Client: Which surface of the bacterial toxin RelE does this nanobody cover?

Target: MRIVNRQITDQAKRKYTDCKKSINCWITECEKVIWNTTQDIKNKYRTASFLHNNIVIFNIKGNTYRLVIKVAYKNKTVYIIWFGTHEDYQKKDWEKADKGATDE

Starting nanobody: QVQLQESGGGLVQAGGSLRLSCAASGTTVSNVGMGWYRQAPGKERELVAGIYPFDVKSYADSVKSRFTISRDNAKNTVYLQMNSLKPEDTAVYYCAAEIGLTGEPDYWGQGTQVTVSS

Here is the predicted structure of the unmutated complex.
Amino acid sequence: MRIVNRQITDQAKRKYTDCKKSINCWITECEKVIWNTTQDIKNKYRTASFLHNNIVIFNIKGNTYRLVIKVAYKNKTVYIIWFGTHEDYQKKDWEKADKGATDE
Amino acid sequence: QVQLQESGGGLVQAGGSLRLSCAASGTTVSNVGMGWYRQAPGKERELVAGIYPFDVKSYADSVKSRFTISRDNAKNTVYLQMNSLKPEDTAVYYCAAEIGLTGEPDYWGQGTQVTVSS
């Protein structure tokens, strides 16, 4: 996949120095593959969460960090949206809001 | 430097409506996390609504279906439409921006008072 908004993961590596290796590993794996469906992601990332509008949430460095992306399957592109600690992710409450959302 | 200017607060009767505005400068609201928070006297500041890139949105349970967050990218402004207001919604409302998209808000507005009378 082509990765867009890499400045977010670059900032995350500077802010959270213990996640550098895990972020780099995710980036390298993502750049080497093409995802055509959510199942392609699930096959590699069994703990990933899937929200409406092709939003995917990955666990990075076990359960310590969360990476939030948008997948554009047709364009073979990933947009980095957000990276933070598990605690900061829970405060966003995106998964709870998604349960109440309609498909758009 | 980022500046956030709230407006639209005031006194309103229960069941009424208000629209809060947050004009941003020094950042582009579509590229960052934007949120509305509120703090009532003697309580902690709480998230009311947030909007992130690609219209990723969230709402506190207490305001769900009554409040709507939106943004106007041409005006670089974020809105909170507040309908069916209750006395419990009385608080100072803050606009916040998360520039880095790597944690919590980095910048806060000065706040605007919303008072809902019964």

Consultant: It covers a strand surface around RelE's Ile81 and Trp82, plus helical stretches around Ile8 and Lys92, mainly using its CDR2 and CDR3 loops. Numbering is sequential along each chain, without an antibody scheme. All structures and binding changes here are computed rather than measured in a lab.

Client: Each mutant is built on the best nanobody so far, the incumbent. How does binding shift, if at all, with Lys57 to Leu, Gly100 to Phe and Gly103 to Asp?

Consultant: Predicted binding shifts far downward, with no reliable pose. Lys57 in CDR2 and Gly100 in CDR3 only graze the target, while Gly103's backbone hydrogen-bonds to RelE's Lys92. Replacing two glycines may restrict CDR3's shape, but no mutation can be blamed individually.

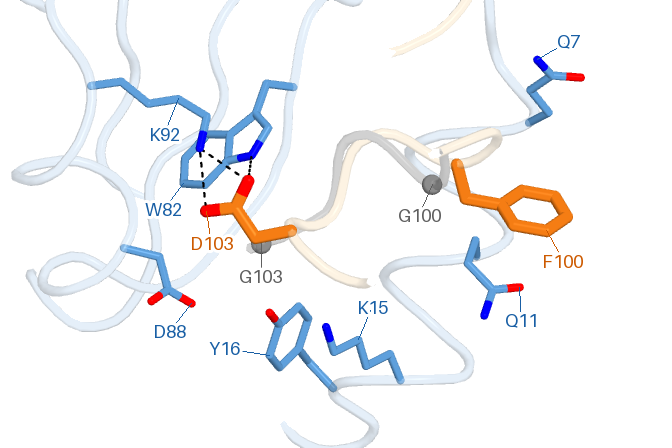
Gly103 to Asp and Gly100 to Phe near RelE's Gln11, Trp82 and Lys92, with old side chains gray, new ones orange and target residues blue. Only one of the repeated predictions is pictured each time, with dashes for its possible hydrogen bonds; a bond that most other predictions lack is treated as absent in the text.

Client: Is Glu98 to Asp deleterious?

Consultant: Yes, it is predicted to be severely so, leaving no dependable pose. Glu98 in CDR3 hydrogen-bonds to RelE's Trp82 and forms a salt bridge with its Lys92. Aspartate keeps the charge but is one carbon shorter, so reach probably matters.

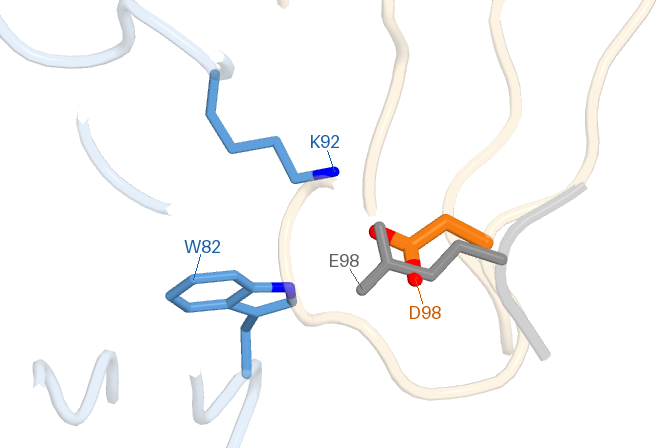
Glu98 to Asp, overlaid on the earlier pose, with RelE's Trp82 and Lys92.

Client: True or false: Leu101 to Gly with Thr102 to Val would boost affinity.

Consultant: False; predicted affinity drops steeply. At CDR3 position 101, glycine keeps the backbone hydrogen bond to RelE's Phe83 but gives up leucine's packing against Ile8 and Trp82. Val102 nestles against the target's Ile8, Gln11, Ala12 and Tyr16, but lacks Thr102's backbone hydrogen bonds to Lys15 and Tyr16. The binder's Gly103 also loses its bond to RelE's Lys92. Either mutation could be responsible.

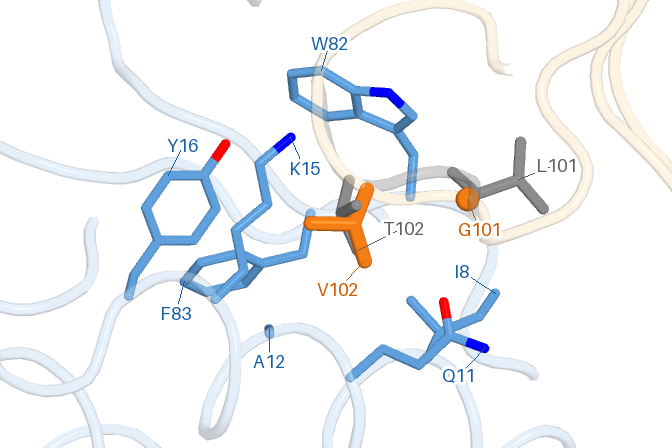
Leu101 to Gly and Thr102 to Val with RelE's Ile8, Lys15, Tyr16, Trp82 and Phe83.

Client: What does Tyr52 to His do?

Consultant: It greatly weakens modelled binding. Tyr52 in CDR2 rests against RelE's Trp82, Lys92 and Trp94 and hydrogen-bonds to Lys92. Histidine retains only the packing with Lys92 and Trp94. The binder's framework residue Asp61 also loses its salt bridge to RelE's Lys96 and approaches the like-charged Asp93. The smaller, more polar ring may fill this site poorly.

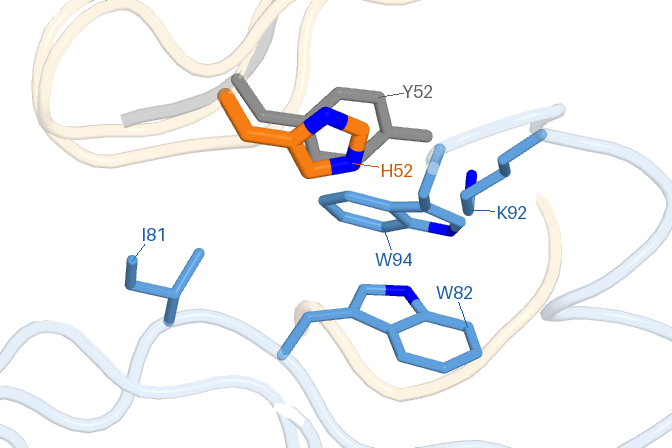
Tyr52 to His with RelE's Trp82, Lys92 and Trp94.

Client: Can Leu101 to Phe with Thr102 to Val out-bind the incumbent?

Consultant: No, it is predicted to fall far short, and no credible pose emerges. The pair disturbs the CDR3 segment linking RelE's helix at Ile8 with its strand at Trp82. Added bulk or the missing hydroxyl could be the cause.

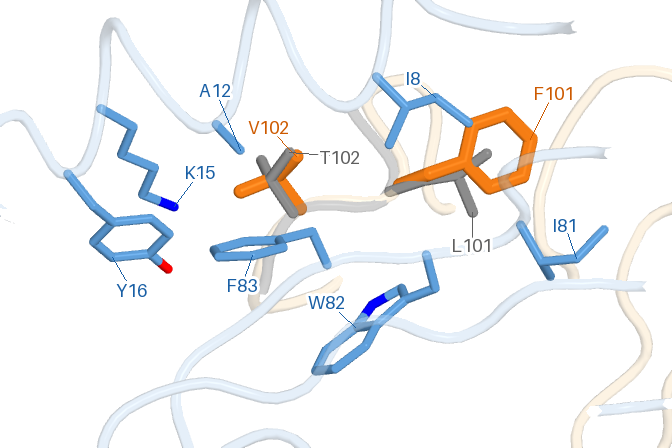
Leu101 to Phe and Thr102 to Val with RelE's Ile8, Tyr16 and Trp82.

Client: How does binding shift with Tyr52 to Trp and Lys57 to Arg?

Consultant: It shifts upward in the prediction, and this mutant becomes the incumbent. Trp52 lies against RelE's Lys92 and Trp94, while Arg57, like the lysine, just brushes Trp94 and Ala97. As with histidine, position 52 loses its Trp82 contact and hydrogen bond, and the binder's Asp61 nears RelE's Asp93, so those changes alone cannot explain histidine's result. Here, though, the salt bridge to RelE's Lys96 survives. A large ring may suit the site, but the mutations aren't separated.

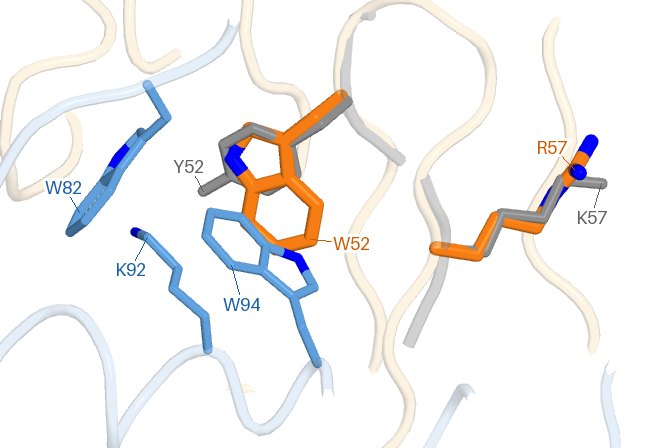
Tyr52 to Trp and Lys57 to Arg with RelE's Trp82, Lys92 and Trp94.

Client: Is Leu101 to Phe deleterious on its own?

Consultant: Yes, the predicted loss is large, and the pose becomes uncertain. Leucine fits against RelE's Ile8 and Trp82 while its backbone pairs with Phe83. A rigid aromatic ring, though also hydrophobic, presumably suits that space less well.

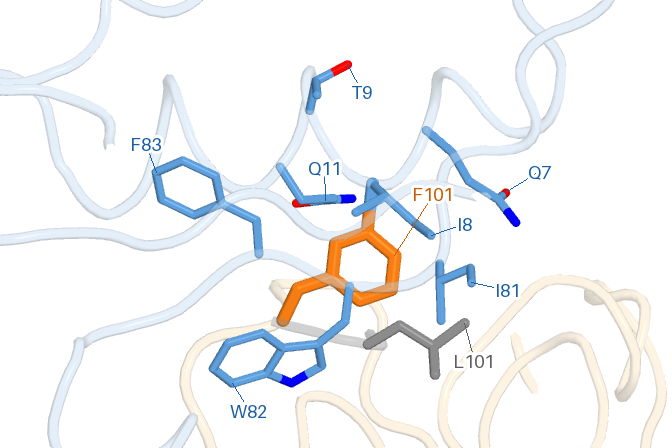
Leu101 to Phe with RelE's Ile8, Trp82 and Phe83.

Client: True or false: Val56 to Ile would boost affinity.

Consultant: False; predicted affinity stays about level, so valine remains. This CDR2 residue touches RelE's Ile55 and Trp94, and isoleucine reaches Ile81 too. The hydrophobic patch seems to accept the extra carbon without rewarding it.

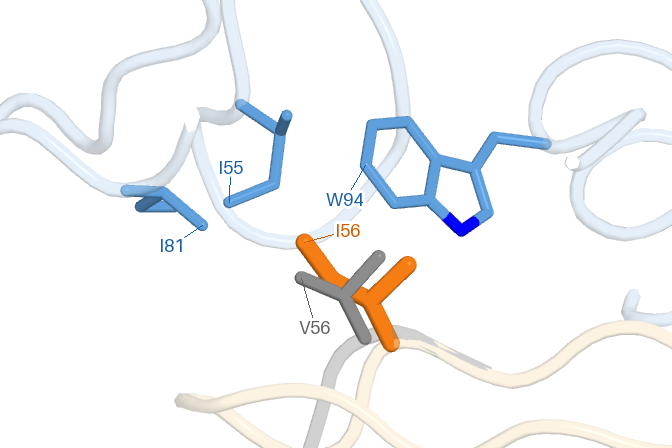
Val56 to Ile with RelE's Ile55, Ile81 and Trp94.

Client: What do Pro53 to Leu and Thr102 to Val do?

Consultant: They sharply weaken predicted binding. Leu53 in CDR2 presses against RelE's Ile81, which proline hardly reaches. Val102 again gains packing but loses the hydrogen bonds to the target's Lys15 and Tyr16, and the binder's Gly103 switches its backbone bonding from RelE's Lys92 to Trp82 and Phe83. CDR3 may be seated differently, though losing proline's rigidity could also hurt.

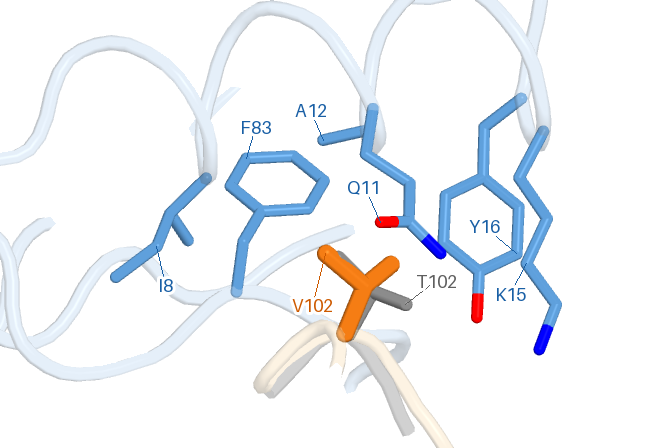
Thr102 to Val with RelE's Ile8, Gln11, Ala12, Lys15 and Tyr16.

Client: Can Gly103 to Ala with Glu104 to Leu out-bind the incumbent?

Consultant: No, it falls far short in the modelling and has no trustworthy pose. In the incumbent's CDR3, Gly103 bonds to RelE's Lys92, and Glu104 forms a salt bridge with Lys91 while sitting near the negative Asp88. Alanine may constrain the backbone, or leucine may be ill-suited to such charged neighbors.

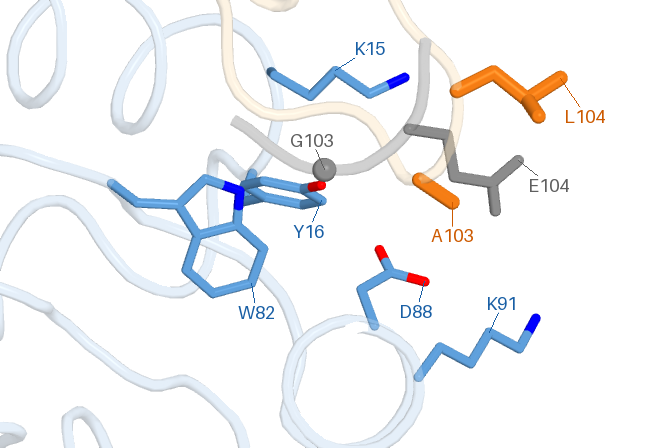
Gly103 to Ala and Glu104 to Leu with RelE's Trp82, Asp88 and Lys91.

Client: How does binding shift with Phe54 to Asp, Glu98 to Pro and Glu104 to Leu?

Consultant: It is predicted to shift far downward, with no convincing placement. Phe54 in CDR2 normally lies on RelE's Lys70, Tyr79 and Ile81, a largely nonpolar contact that aspartate would struggle to replace. The other mutations remove the carboxylates that pair with the target's Lys92 and Lys91. Any of these could contribute.

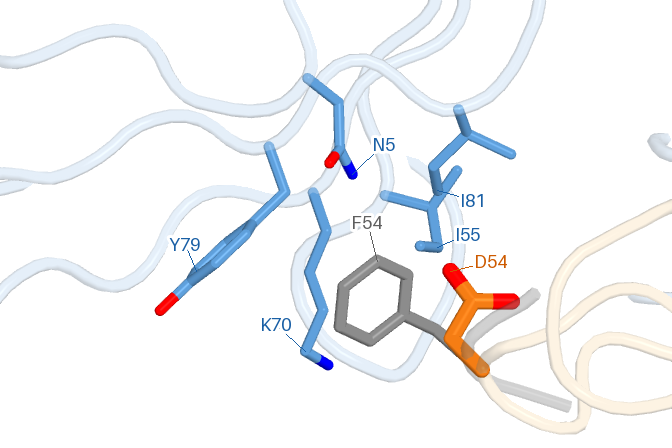
Phe54 to Asp, overlaid on the earlier pose, with RelE's Lys70, Tyr79 and Ile81.

Client: Is Val56 to Met with Leu101 to Phe deleterious?

Consultant: Yes, strongly, according to the prediction. Met56 keeps valine's partners and adds RelE's Val68 and Ile81, while Phe101 here retains leucine's contacts, so the contacts don't explain the drop. Phe101 is the likelier cause, since it also does badly alone.

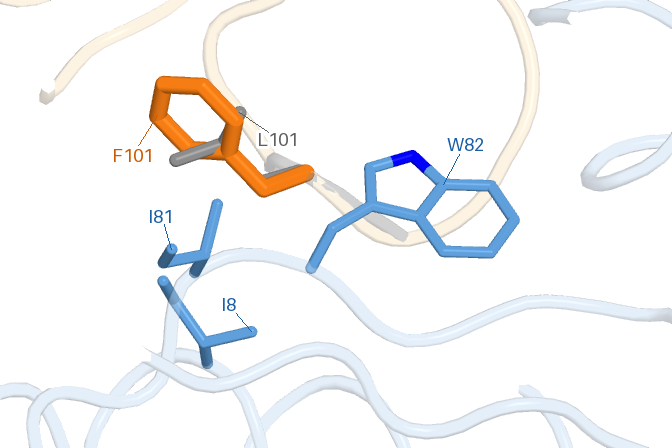
Leu101 to Phe with RelE's Ile8, Ile81 and Trp82.

Client: True or false: Leu101 to Ile would boost affinity.

Consultant: False; expected affinity plunges, and the pose is unresolved. Isoleucine matches leucine in size but branches next to the backbone. That may spoil the fit against RelE's Ile8 and Trp82 or the bond to Phe83. Together with glycine and phenylalanine, it suggests that this site selects for shape.

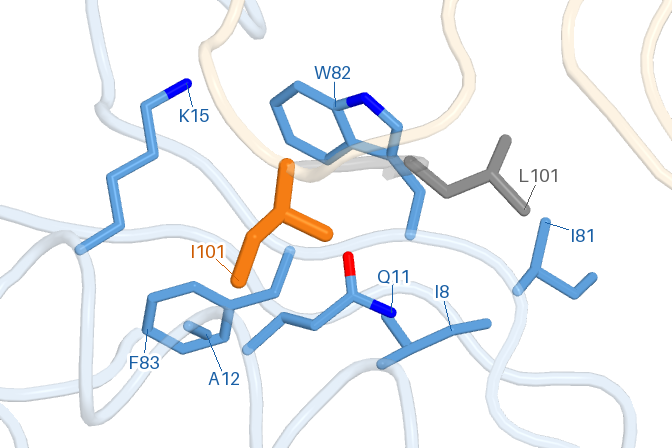
Leu101 to Ile, overlaid on the earlier pose, with RelE's Ile8, Trp82 and Phe83.

Client: What do Ser58 to Tyr and Gly103 to Phe do?

Consultant: They weaken computed binding drastically, leaving no clear pose. Ser58 in CDR2 hydrogen-bonds to the backbone of RelE's Lys92, the residue that Gly103 also engages. Large rings may crowd these close approaches, though their separate effects are unknown.

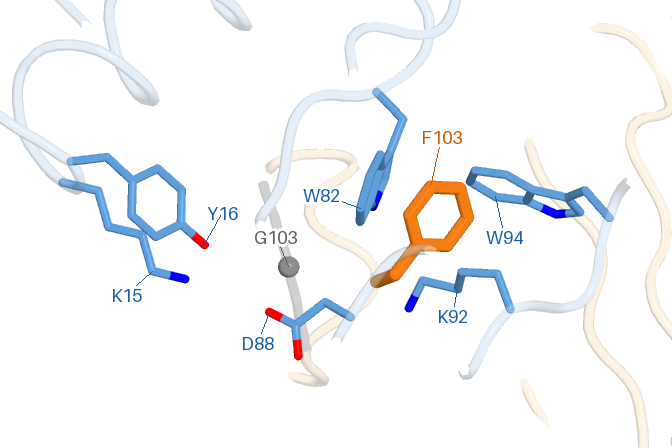
Gly103 to Phe, overlaid on the earlier pose, with RelE's Trp82, Asp88 and Lys92.

Client: Can Val56 to Ile, Tyr59 to Glu and Ile99 to Val together out-bind the incumbent?

Consultant: Yes, they are predicted to, and all three carry forward. Ile56 again adds contact with RelE's Ile81. In CDR2, Glu59 gives up tyrosine's faint touch on the target's Ala97, and CDR3 position 99 makes no consistent contact before or after. Since Ile56 alone is neutral, the gain probably involves the other mutations or the combination, but the contacts don't show how.

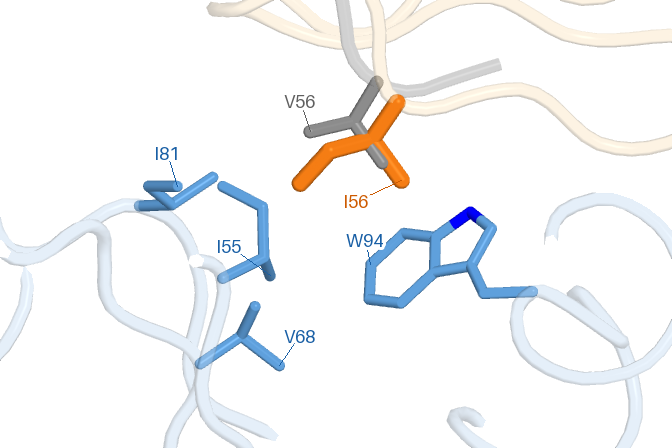
Val56 to Ile with RelE's Ile55, Val68, Ile81 and Trp94.

Client: How does binding shift with Glu104 to Gln?

Consultant: Predicted binding shifts upward, making this the incumbent. Glutamine gives up the salt bridge to RelE's Lys91, but stays packed against Asp88 and now hydrogen-bonds to it. Trading repulsion between two carboxylates for a hydrogen bond apparently outweighs the lost bridge.

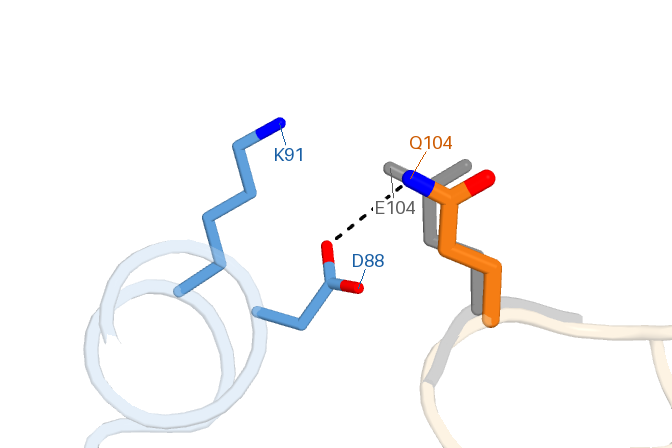
Glu104 to Gln with RelE's Asp88 and Lys91.

Client: Which design is best overall?

Consultant: That last mutant, which carries Trp52, Ile56, Arg57, Glu59, Val99 and Gln104. It has a confidently modelled interface and is predicted to bind far better than the starting nanobody.

Final nanobody: QVQLQESGGGLVQAGGSLRLSCAASGTTVSNVGMGWYRQAPGKERELVAGIWPFDIRSEADSVKSRFTISRDNAKNTVYLQMNSLKPEDTAVYYCAAEVGLTGQPDYWGQGTQVTVSS

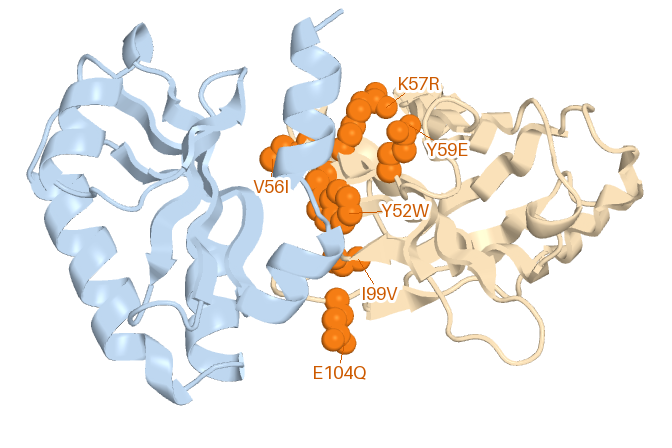
The whole final complex, with RelE pale blue, the nanobody pale orange and side chains that differ from the start as orange spheres.

Client: So what does RelE want from a binder?

Consultant: In CDR3, the predictions favor Glu98, long enough to reach RelE's Trp82 and Lys92, and leucine specifically at 101, against the target's Ile8 and Trp82. They favor a neutral hydrogen-bond donor, glutamine, at 104 beside RelE's Asp88. Thr102 and Gly103 also look worth keeping for their backbone hydrogen bonds, although neither is ever changed alone.

In CDR2, they favor a large aromatic at 52 against the target's Lys92 and Trp94, and valine or isoleucine at 56. The best design also retains Phe54 on the strand surface, a small polar Ser58, and the framework salt bridge from Asp61 to RelE's Lys96.

They argue against shortening Glu98, reshaping Leu101, putting histidine at 52 or leaving a negative charge at 104. More tentatively, they discourage valine at 102 and any side chain at 103, and extra hydrophobic contact alone does not reliably improve predicted binding.